Fitting an antibody to an acyl carrier protein

How does an antibody grip a patch where greasy and polar groups sit side by side? This site on an acyl carrier protein from Burkholderiales spans helices and a short loop, mixing leucine, valine and phenylalanine with hydroxyl groups and acids. Covering hydrocarbon is generally favorable, but a polar group stripped of water needs a new partner. All structures and binding effects described here are computed predictions, not measurements.

Target sequence: MTNTIDITETIQATCRELLKLPDLAPGEDFFDRGVSSLTVVELQLRIEEQLSLQVATSKLMAAPSIDGWANAYRDAASAA

Starting antibody Fv: VH: QVQLQESGPGLVKPSQTLSLTCSFSGFSTTNPLSIVGWIRQPSGKGLEWLAHIYLRDIILYNPSLKSRLTISKDTSKNQVSLKITSVTAADTAVYFCAHNSHDEHAFDYWGQGTLVTVSS VL: DIQMTQSTSSLSASVGDRVTITCRASQSVYGYLNWYQQKPGKAVKLLIYYASSLQSGVPSRFSGSGSGTDYTLTISSLQQEDFATYFCQQNLILPFTFGQGTKLEIK

Predicted starting complex, target first:
């Protein structure tokens, strides 16, 4: 069954909506757009609820972009 | 009302592990983003953030200290603990625990602090 | 790490004075800047969050302003209970970092 949620699309849509940055580019660093570390944690919790996946917060903070997170969550999905 | 109180050993010898406990009350456990953090202040110096723990088990450490820090919680006792391994005189400080809410993104309530001295 | 610099470590003033305390970040913090008050023997108190928002229960004589790298805390008419040490803190990027403090003393 492929009710598989597109990881990249989910992350992109959630980031743009929750951060109120509809023009956020996939390679853009969240912190360079003025998003705080605490807001990034809120974003992580929202995405993990949607994907039913978990990634270490430190890994997400090391690559704080739509593309960086998409890679991290795809890796987590492959290990599951 | 929010209250936090630190307890610690007072005196620790170099190379030992420093253990601290924060007992808290008065904030909602239904908010998954309720945060307890640890901050320290060496004598005559500024404040240094050490760690946060979310009541949903997400942990953030100060990267410069991460290898020596362990934060944990026991929500049944309303307690958060911090351990710092391999202490030196540089770890002598007043240690505070504090609440941080996601709505304010700031340390809105602090404990009184507890002094820990690292000395032979 | 974002370094927070309070250029004045000690400031003398009289009751009734308008006092301004400054804080500079080593890079833009986008308003993710808080102000705290510390008195001996008392818990640290949050005054201002998100650069300019007044914490509940804090007197309106306290205000915060600034943007980018430069932020200020203003006390419009200093009261006797306001003699304390004041810290700024950025909460944009880990590690969260504090200024070294500005001690406000009686003149």
């Amino acid at each position: 069954m492929t009710n598989t949620i597109d990881i990249t699309e989910t992350i992109q849509a959630t980031c743009r909506e929750l951060l109120k940055l509809p023009d956020l580019a996939p390679g853009e660093d969240f912190f360079d757009r003025g998003v705080s570390s605490l807001t990034v944690v809120e974003l992580q919790l929202r995405i993990e609820e949607q994907l039913s996946l978990q990634v270490a917060t430190s890994k997400l903070m090391a690559a704080p972009s739509i593309d960086g997170w998409a890679n991290a969550y795809r890796d987590a999905a492959s290990a599951a | 009302q929010v209250q936090l109180q630190e307890s610690g050993p007072g005196l620790v010898k170099p190379s030992q592990t420093l253990s601290l406990t924060c007992s808290f009350s008065g904030f909602s456990t239904t908010n998954p983003l309720s945060i307890v953090g640890w901050i320290r202040q060496p004598s005559g110096k500024g404040l240094e953030w050490l760690a946060h723990i979310y009541l949903r088990d997400i942990i953030l450490y100060n990267p410069s200290l991460k290898s020596r820090l362990t934060i944990s919680k026991d929500t049944s006792k309303n307690q958060v603990s911090l351990k710092i391994t391999s202490v030196t005189a540089a770890d002598t400080a007043v240690y505070f625990c504090a609440h941080n809410s996601h709505d304010e993104h700031a340390f809105d309530y602090w404990g009184q602090g507890t002094l820990v001295t690292v000395s032979s | 790490d974002i370094q927070m610099t309070q250029s004045t470590s000690s400031l003398s003033a009289s009751v009734g004075d308008r006092v301004t305390i400054t804080c500079r970040a080593s890079q833009s913090v986008y308003g993710y800047l808080n102000w705290y008050q510390q008195k001996p023997g008392k818990a640290v108190k949050l005054l201002i969050y998100y650069a300019s928002s007044l914490q509940s229960g804090v007197p309106s004589r306290f205000s915060g302003s600034g943007s980018g790298t430069d932020y200020t805390l203003t006390i419009s008419s200093l009261q006797q209970e306001d003699f304390a040490t004041y810290f700024c803190q950025q909460n944009l990027i880990l590690p969260f970092t504090f200024g070294q403090g500005t001690k406000l003393e009686i003149k």

Antibody residues are marked heavy or light and numbered sequentially along each chain. Each trial makes one edit to the parent, the best design so far.

Trial 1. Light Y30, in CDR-L1, hydrogen-bonds to the backbone of target D32 and rests against target G34. What does light Y30->K do?

Prediction: The variant is a poorer predicted binder, and the model cannot place it reliably on the target. Its contacts are therefore uncertain, though a flexible lysine may be a poor substitute for a flat ring with a hydroxyl at its tip.

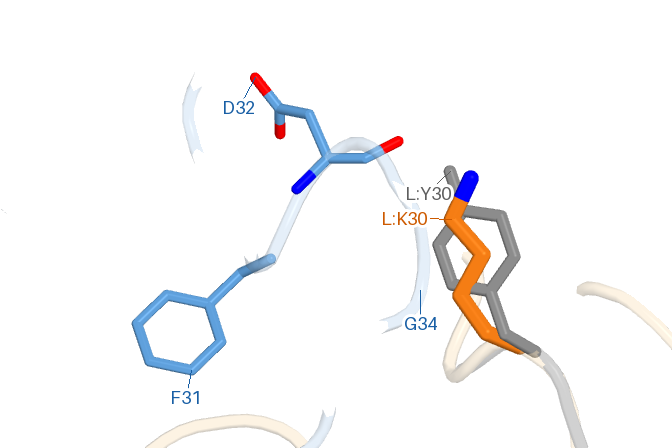
Light Y30->K, overlaid on the parent's pose, with the old side chain gray, the new one orange and target F31, D32 and G34 blue. Only one of the repeated predictions is pictured each time, with dashes for its possible hydrogen bonds; a bond that most other predictions lack is treated as absent in the text.

Trial 2. Light F96, in CDR-L3, lies against target S37 and L38. How does light F96->I fare?

Prediction: The edit is predicted to be neutral, and the parent stays. Isoleucine makes no consistent target contact, and the light L94 backbone loses its hydrogen bond to target S37. The contacts do not explain why these losses cost so little.

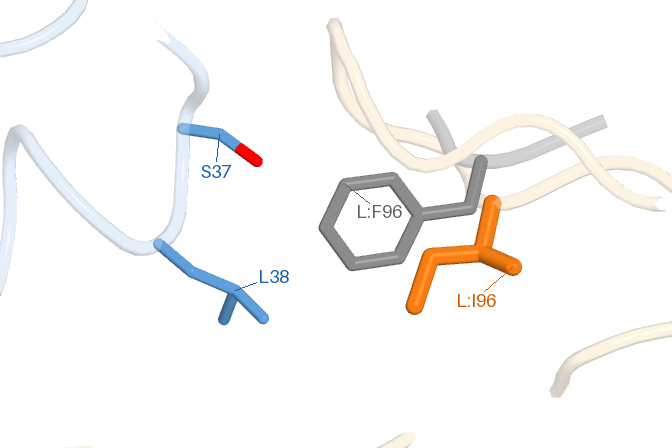
Light F96->I beside target S37 and L38.

Trial 3. What if light Y30->R puts arginine in place of the tyrosine that meets target G34 and the D32 backbone?

Prediction: By the model, this variant is less likely to bind. As with lysine, no trustworthy placement emerges. A positive charge near an aspartate apparently does not make up for the tyrosine, whose bond is to the backbone.

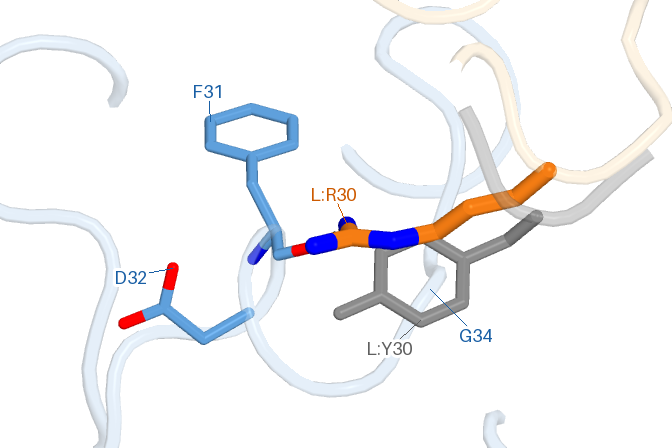
Light Y30->R with target F31, D32 and G34.

Trial 4. Light N91, in CDR-L3, only grazes target S36 and S37. What comes of lengthening it with light N91->Q?

Prediction: The edit is predicted to be beneficial, and the variant becomes the parent. Glutamine brushes target S36 and L38, while light L92 loses contact with target G34. Such faint contacts offer no clear reason for the gain.

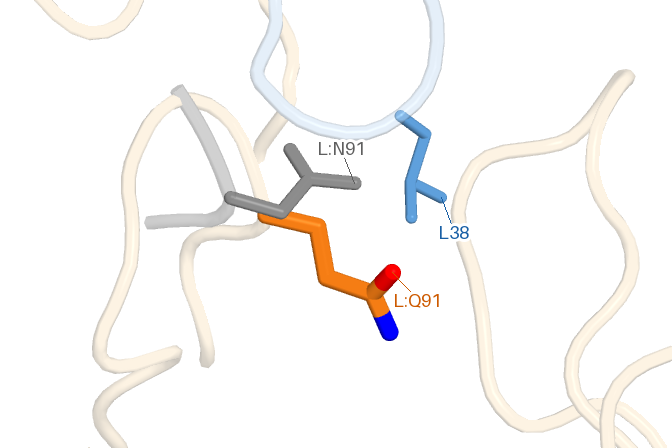
Light N91->Q near target L38.

Trial 5. In this parent, heavy H102 of CDR-H3 touches target L38 and hydrogen-bonds to target E42. What is the effect of heavy H102->F?

Prediction: The result is a poorer predicted binder. Phenylalanine contacts target L38, T39 and E42 without the hydrogen bond. Elsewhere, heavy L60 meets target T57 and light L94 stops packing against target S37. Covering an acid without offering it a polar partner probably carries a cost.

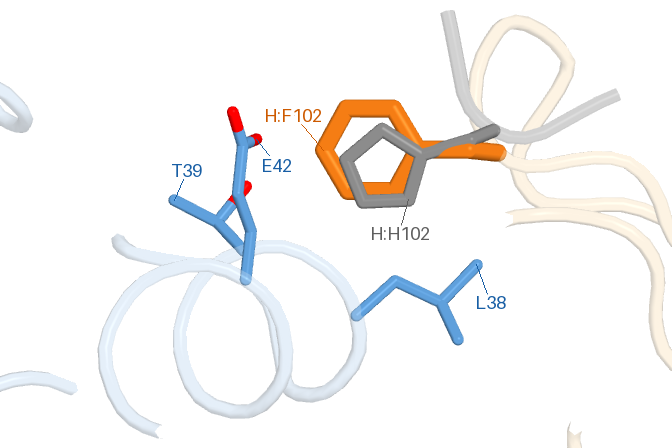
Heavy H102->F among target L38, T39 and E42.

Trial 6. Heavy H105, also in CDR-H3, hydrogen-bonds to target S36 and leans on target L38. How does heavy H105->V compare?

Prediction: The change is predicted to be deleterious. Valine still reaches target L38, but its side chain cannot hydrogen-bond. Light L92 shifts from target S36 to G34, and packing is lost between heavy L60 and target V41 and between light L94 and target S37. Histidine's shape and polarity may both matter here.

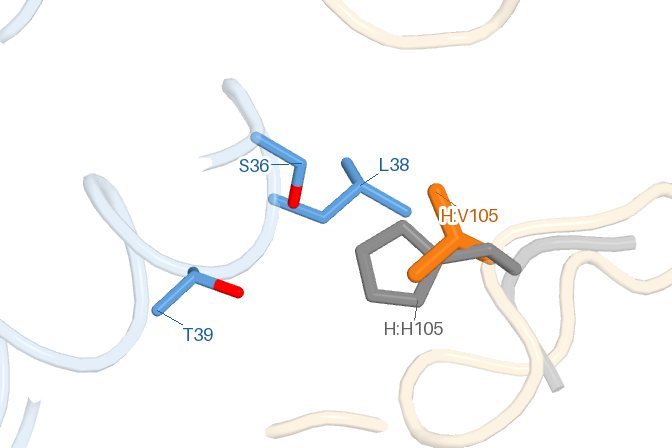
Heavy H105->V with target S36, L38 and T39.

Trial 7. What happens when heavy H102->L replaces the histidine that sits against target L38 and bonds to target E42?

Prediction: The model makes this variant far less likely to bind. Leucine touches both residues but loses the bond. A new hydrogen bond from heavy H105 to target T39 and contact between light L92 and target G34 do not compensate. Leucine may fare worse than phenylalanine because it gives up the flat ring as well as the polarity.

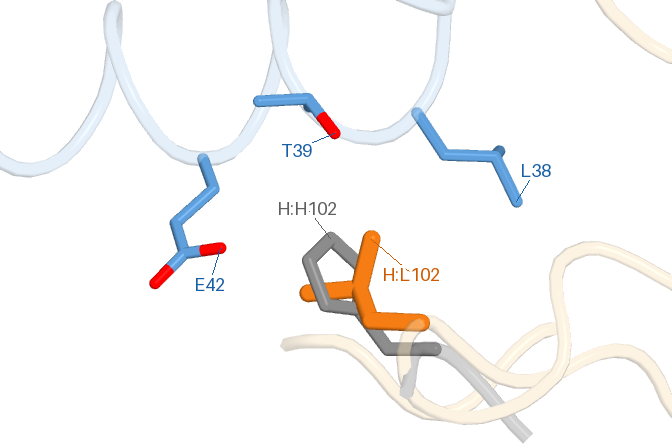
Heavy H102->L beside target L38, T39 and E42.

Trial 8. Light L92, in CDR-L3, rests on target S36, and its backbone hydrogen-bonds to that of target S37. What does light L92->H bring?

Prediction: This is a better predicted binder, and the edit is carried forward. Histidine keeps those contacts, touches target F31 and hydrogen-bonds to the backbone of target V35. Heavy L60 moves from target V41 to T57, and light F96 leaves target S37. The gain plausibly comes from pairing with a backbone group that leucine's side chain cannot satisfy.

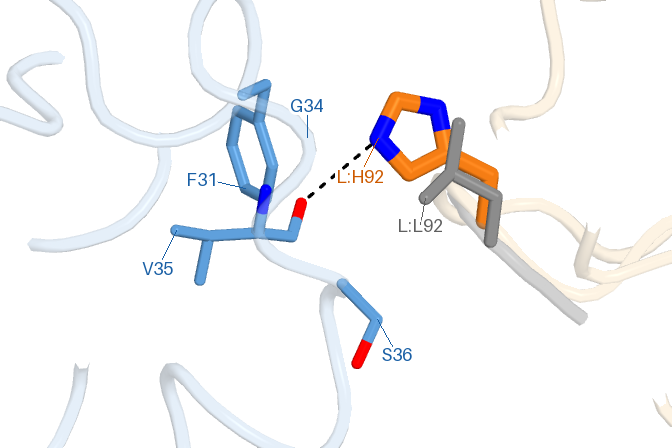
Light L92->H with target F31, G34, V35 and S36.

Trial 9. Next door, light I93 packs against target F31. How does the unbranched side chain of light I93->M do?

Prediction: Methionine is predicted to be deleterious. It still touches target F31. Light H92 gains a bond to that residue's backbone and trades target S36 for G34, while light F96 loses target L38. The stiffer isoleucine may hold this loop in a better arrangement.

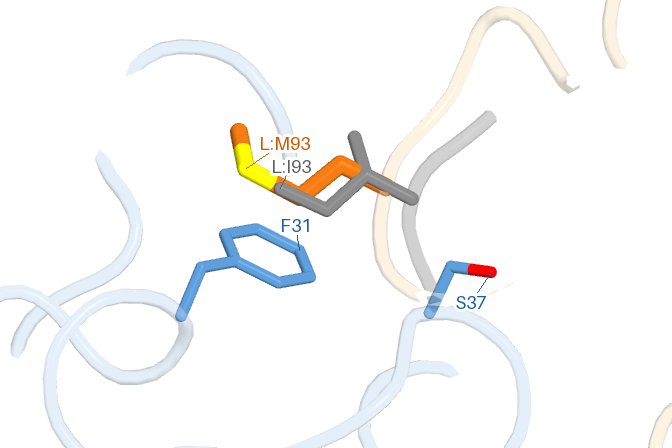
Light I93->M near target F31 and S37.

Trial 10. Heavy N100, in CDR-H3, makes only glancing contact with target L38. What follows from heavy N100->I?

Prediction: The edit is predicted to be beneficial and joins the parent. Isoleucine packs against target L38, which heavy I35 no longer does, and heavy H105 gains a hydrogen bond to target T39. A branched hydrocarbon is probably a better neighbor for the target's leucine than a polar amide.

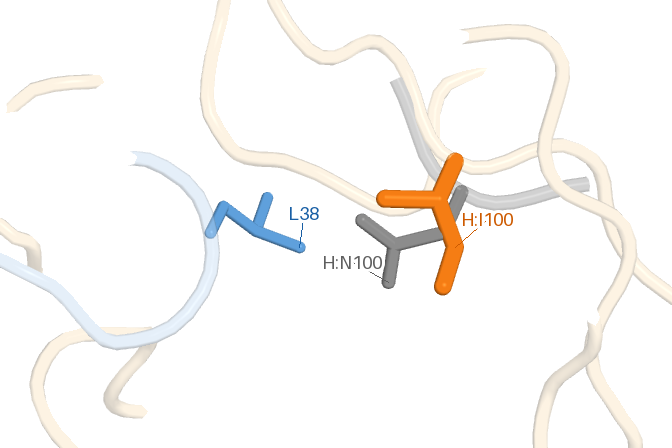
Heavy N100->I beside target L38.

Trial 11. Heavy H102 now lies against target L38 and E42, hydrogen-bonding to the backbone of the first and the side chain of the second. What about heavy H102->Y?

Prediction: Tyrosine gives a poorer predicted binder. It contacts target L38, T39 and E42 and keeps the bond to the acid, but not the one to the backbone. Bonding to the acid thus seems insufficient, and histidine's compact ring may place its polar atoms better.

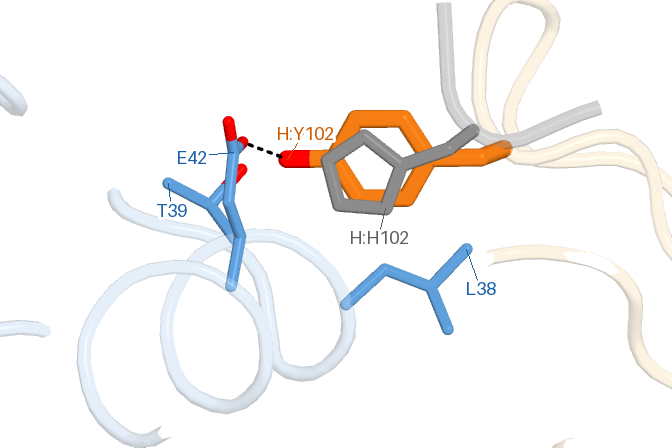
Heavy H102->Y with target L38, T39 and E42.

Trial 12. Heavy Y54, in CDR-H2, sits against target V41. Where does heavy Y54->L leave the design?

Prediction: It is much less likely to bind, by the model. Leucine still touches target V41, while heavy H105 loses its bond to target T39. The broad ring may support the surrounding interface, though the contacts only partly explain so large a drop.

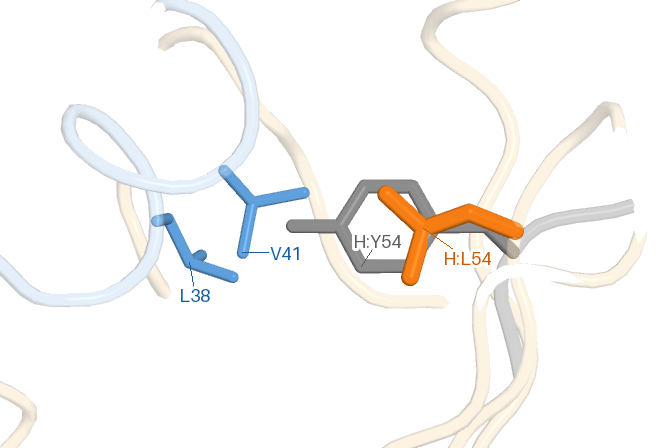
Heavy Y54->L near target L38 and V41.

Trial 13. Heavy L60, also in CDR-H2, just skims target T57 in this parent. What does shortening it with heavy L60->V do?

Prediction: The edit is predicted to be deleterious. Valine has no stable contact with the target, which suggests that leucine's extra reach is useful even where the contact is faint.

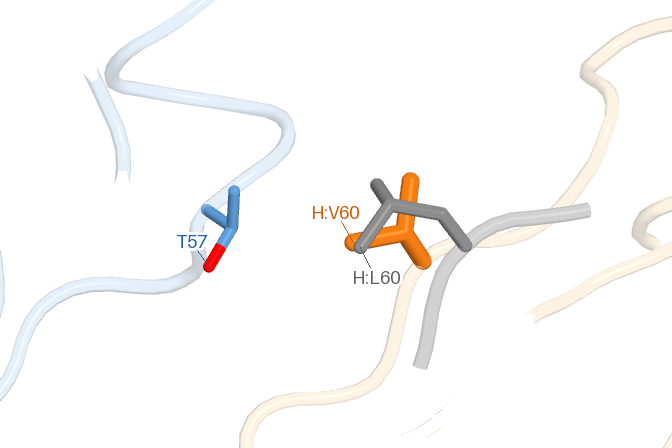
Heavy L60->V with target T57.

Trial 14. Light Y30 still lies on target G34 and bonds to the backbone of target D32. What is the result of light Y30->G?

Prediction: The variant is a far poorer predicted binder. Glycine makes no lasting target contact, and the bond between heavy H105 and target T39 disappears. Removing the side chain likely uncovers this edge of the site and may also loosen CDR-L1.

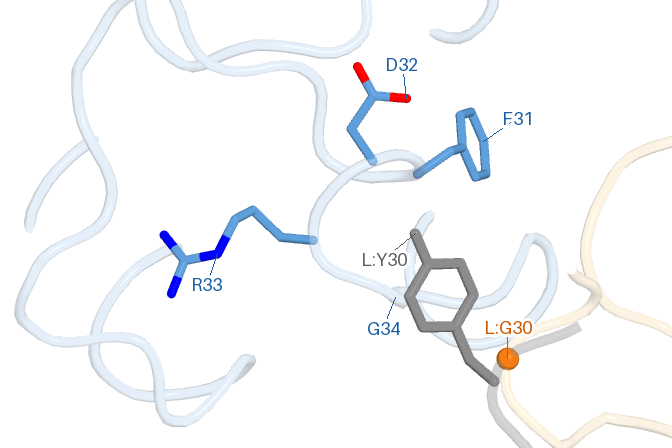
Light Y30->G beside target F31, D32, R33 and G34.

Trial 15. Heavy H105 hydrogen-bonds to target S36 and T39 and touches target L38. How does the design respond to heavy H105->R?

Prediction: Arginine is predicted to be strongly deleterious. It bonds to and touches the same residues, so the contacts do not account for the result. Its length, flexibility or positive charge may be costly in a spot that suits a small polar ring.

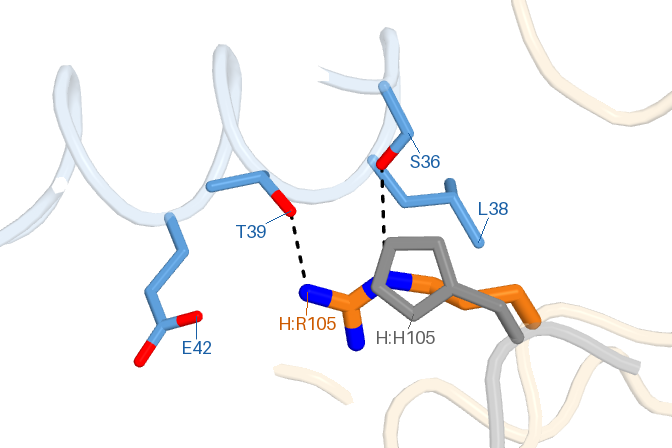
Heavy H105->R among target S36, L38, T39 and E42.

Trial 16. Light H92 bonds through its side chain to the backbone of target V35, and through its own backbone to that of target S37. With heavy I100 now present, what does the reversal light H92->L do?

Prediction: Binding becomes less likely in the model, so histidine stays. Leucine touches target G34 and S36, and its backbone bonds to both the backbone and side chain of target S37, but the bond to target V35 is gone. As in trial 8, that bond appears to be worth more than leucine's packing.

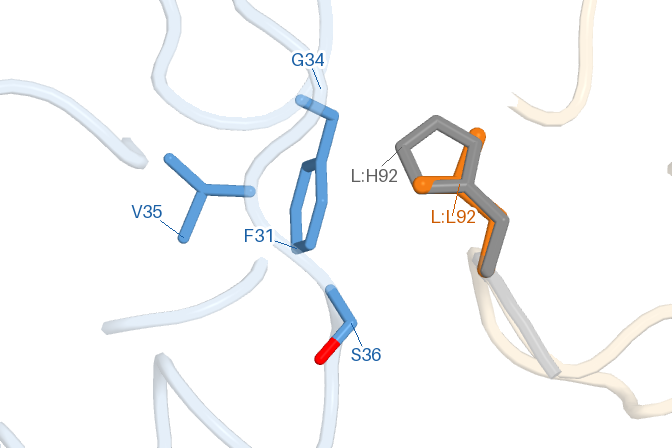
Light H92->L with target F31, G34, V35 and S36.

The best design of the series is the variant from trial 10, carrying light N91->Q, light L92->H and heavy N100->I. It is a far better predicted binder than the start, and its interface is modelled with confidence.

Final sequence: VH: QVQLQESGPGLVKPSQTLSLTCSFSGFSTTNPLSIVGWIRQPSGKGLEWLAHIYLRDIILYNPSLKSRLTISKDTSKNQVSLKITSVTAADTAVYFCAHISHDEHAFDYWGQGTLVTVSS VL: DIQMTQSTSSLSASVGDRVTITCRASQSVYGYLNWYQQKPGKAVKLLIYYASSLQSGVPSRFSGSGSGTDYTLTISSLQQEDFATYFCQQQHILPFTFGQGTKLEIK

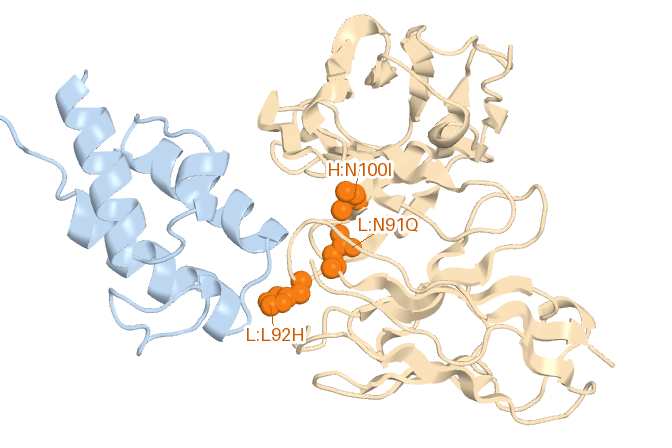
The whole final complex, with the target pale blue, the antibody pale orange and the side chains that differ from the start as orange spheres.

What does this target want from a binder? Over its hydrophobic helical surface, the predictions favor well-fitted nonpolar cover: isoleucine at heavy 100 against target L38, the ring of heavy Y54 against target V41, and leucine over valine at heavy 60. Heavy I58 also covers target V41, L45 and T57, though no trial tests it.

At the polar groups, the predictions favor rings that can hydrogen-bond. Heavy H102 pairs with target E42 and the L38 backbone, heavy H105 with target S36 and T39, light H92 with the backbone of target V35, and light Y30 with that of target D32. In CDR-L3 they also prefer glutamine to asparagine at light 91 and isoleucine to methionine at light 93, while light 96 accepts either phenylalanine or isoleucine.

The edits to avoid, by the model, are those that trade these histidines for nonpolar or longer side chains, remove the ring from light 30 or heavy 54, or put a long, positively charged side chain at light 30 or heavy 105. Reaching the same target residues is not enough to preserve predicted binding, and the size and shape of the side chain appear to matter too.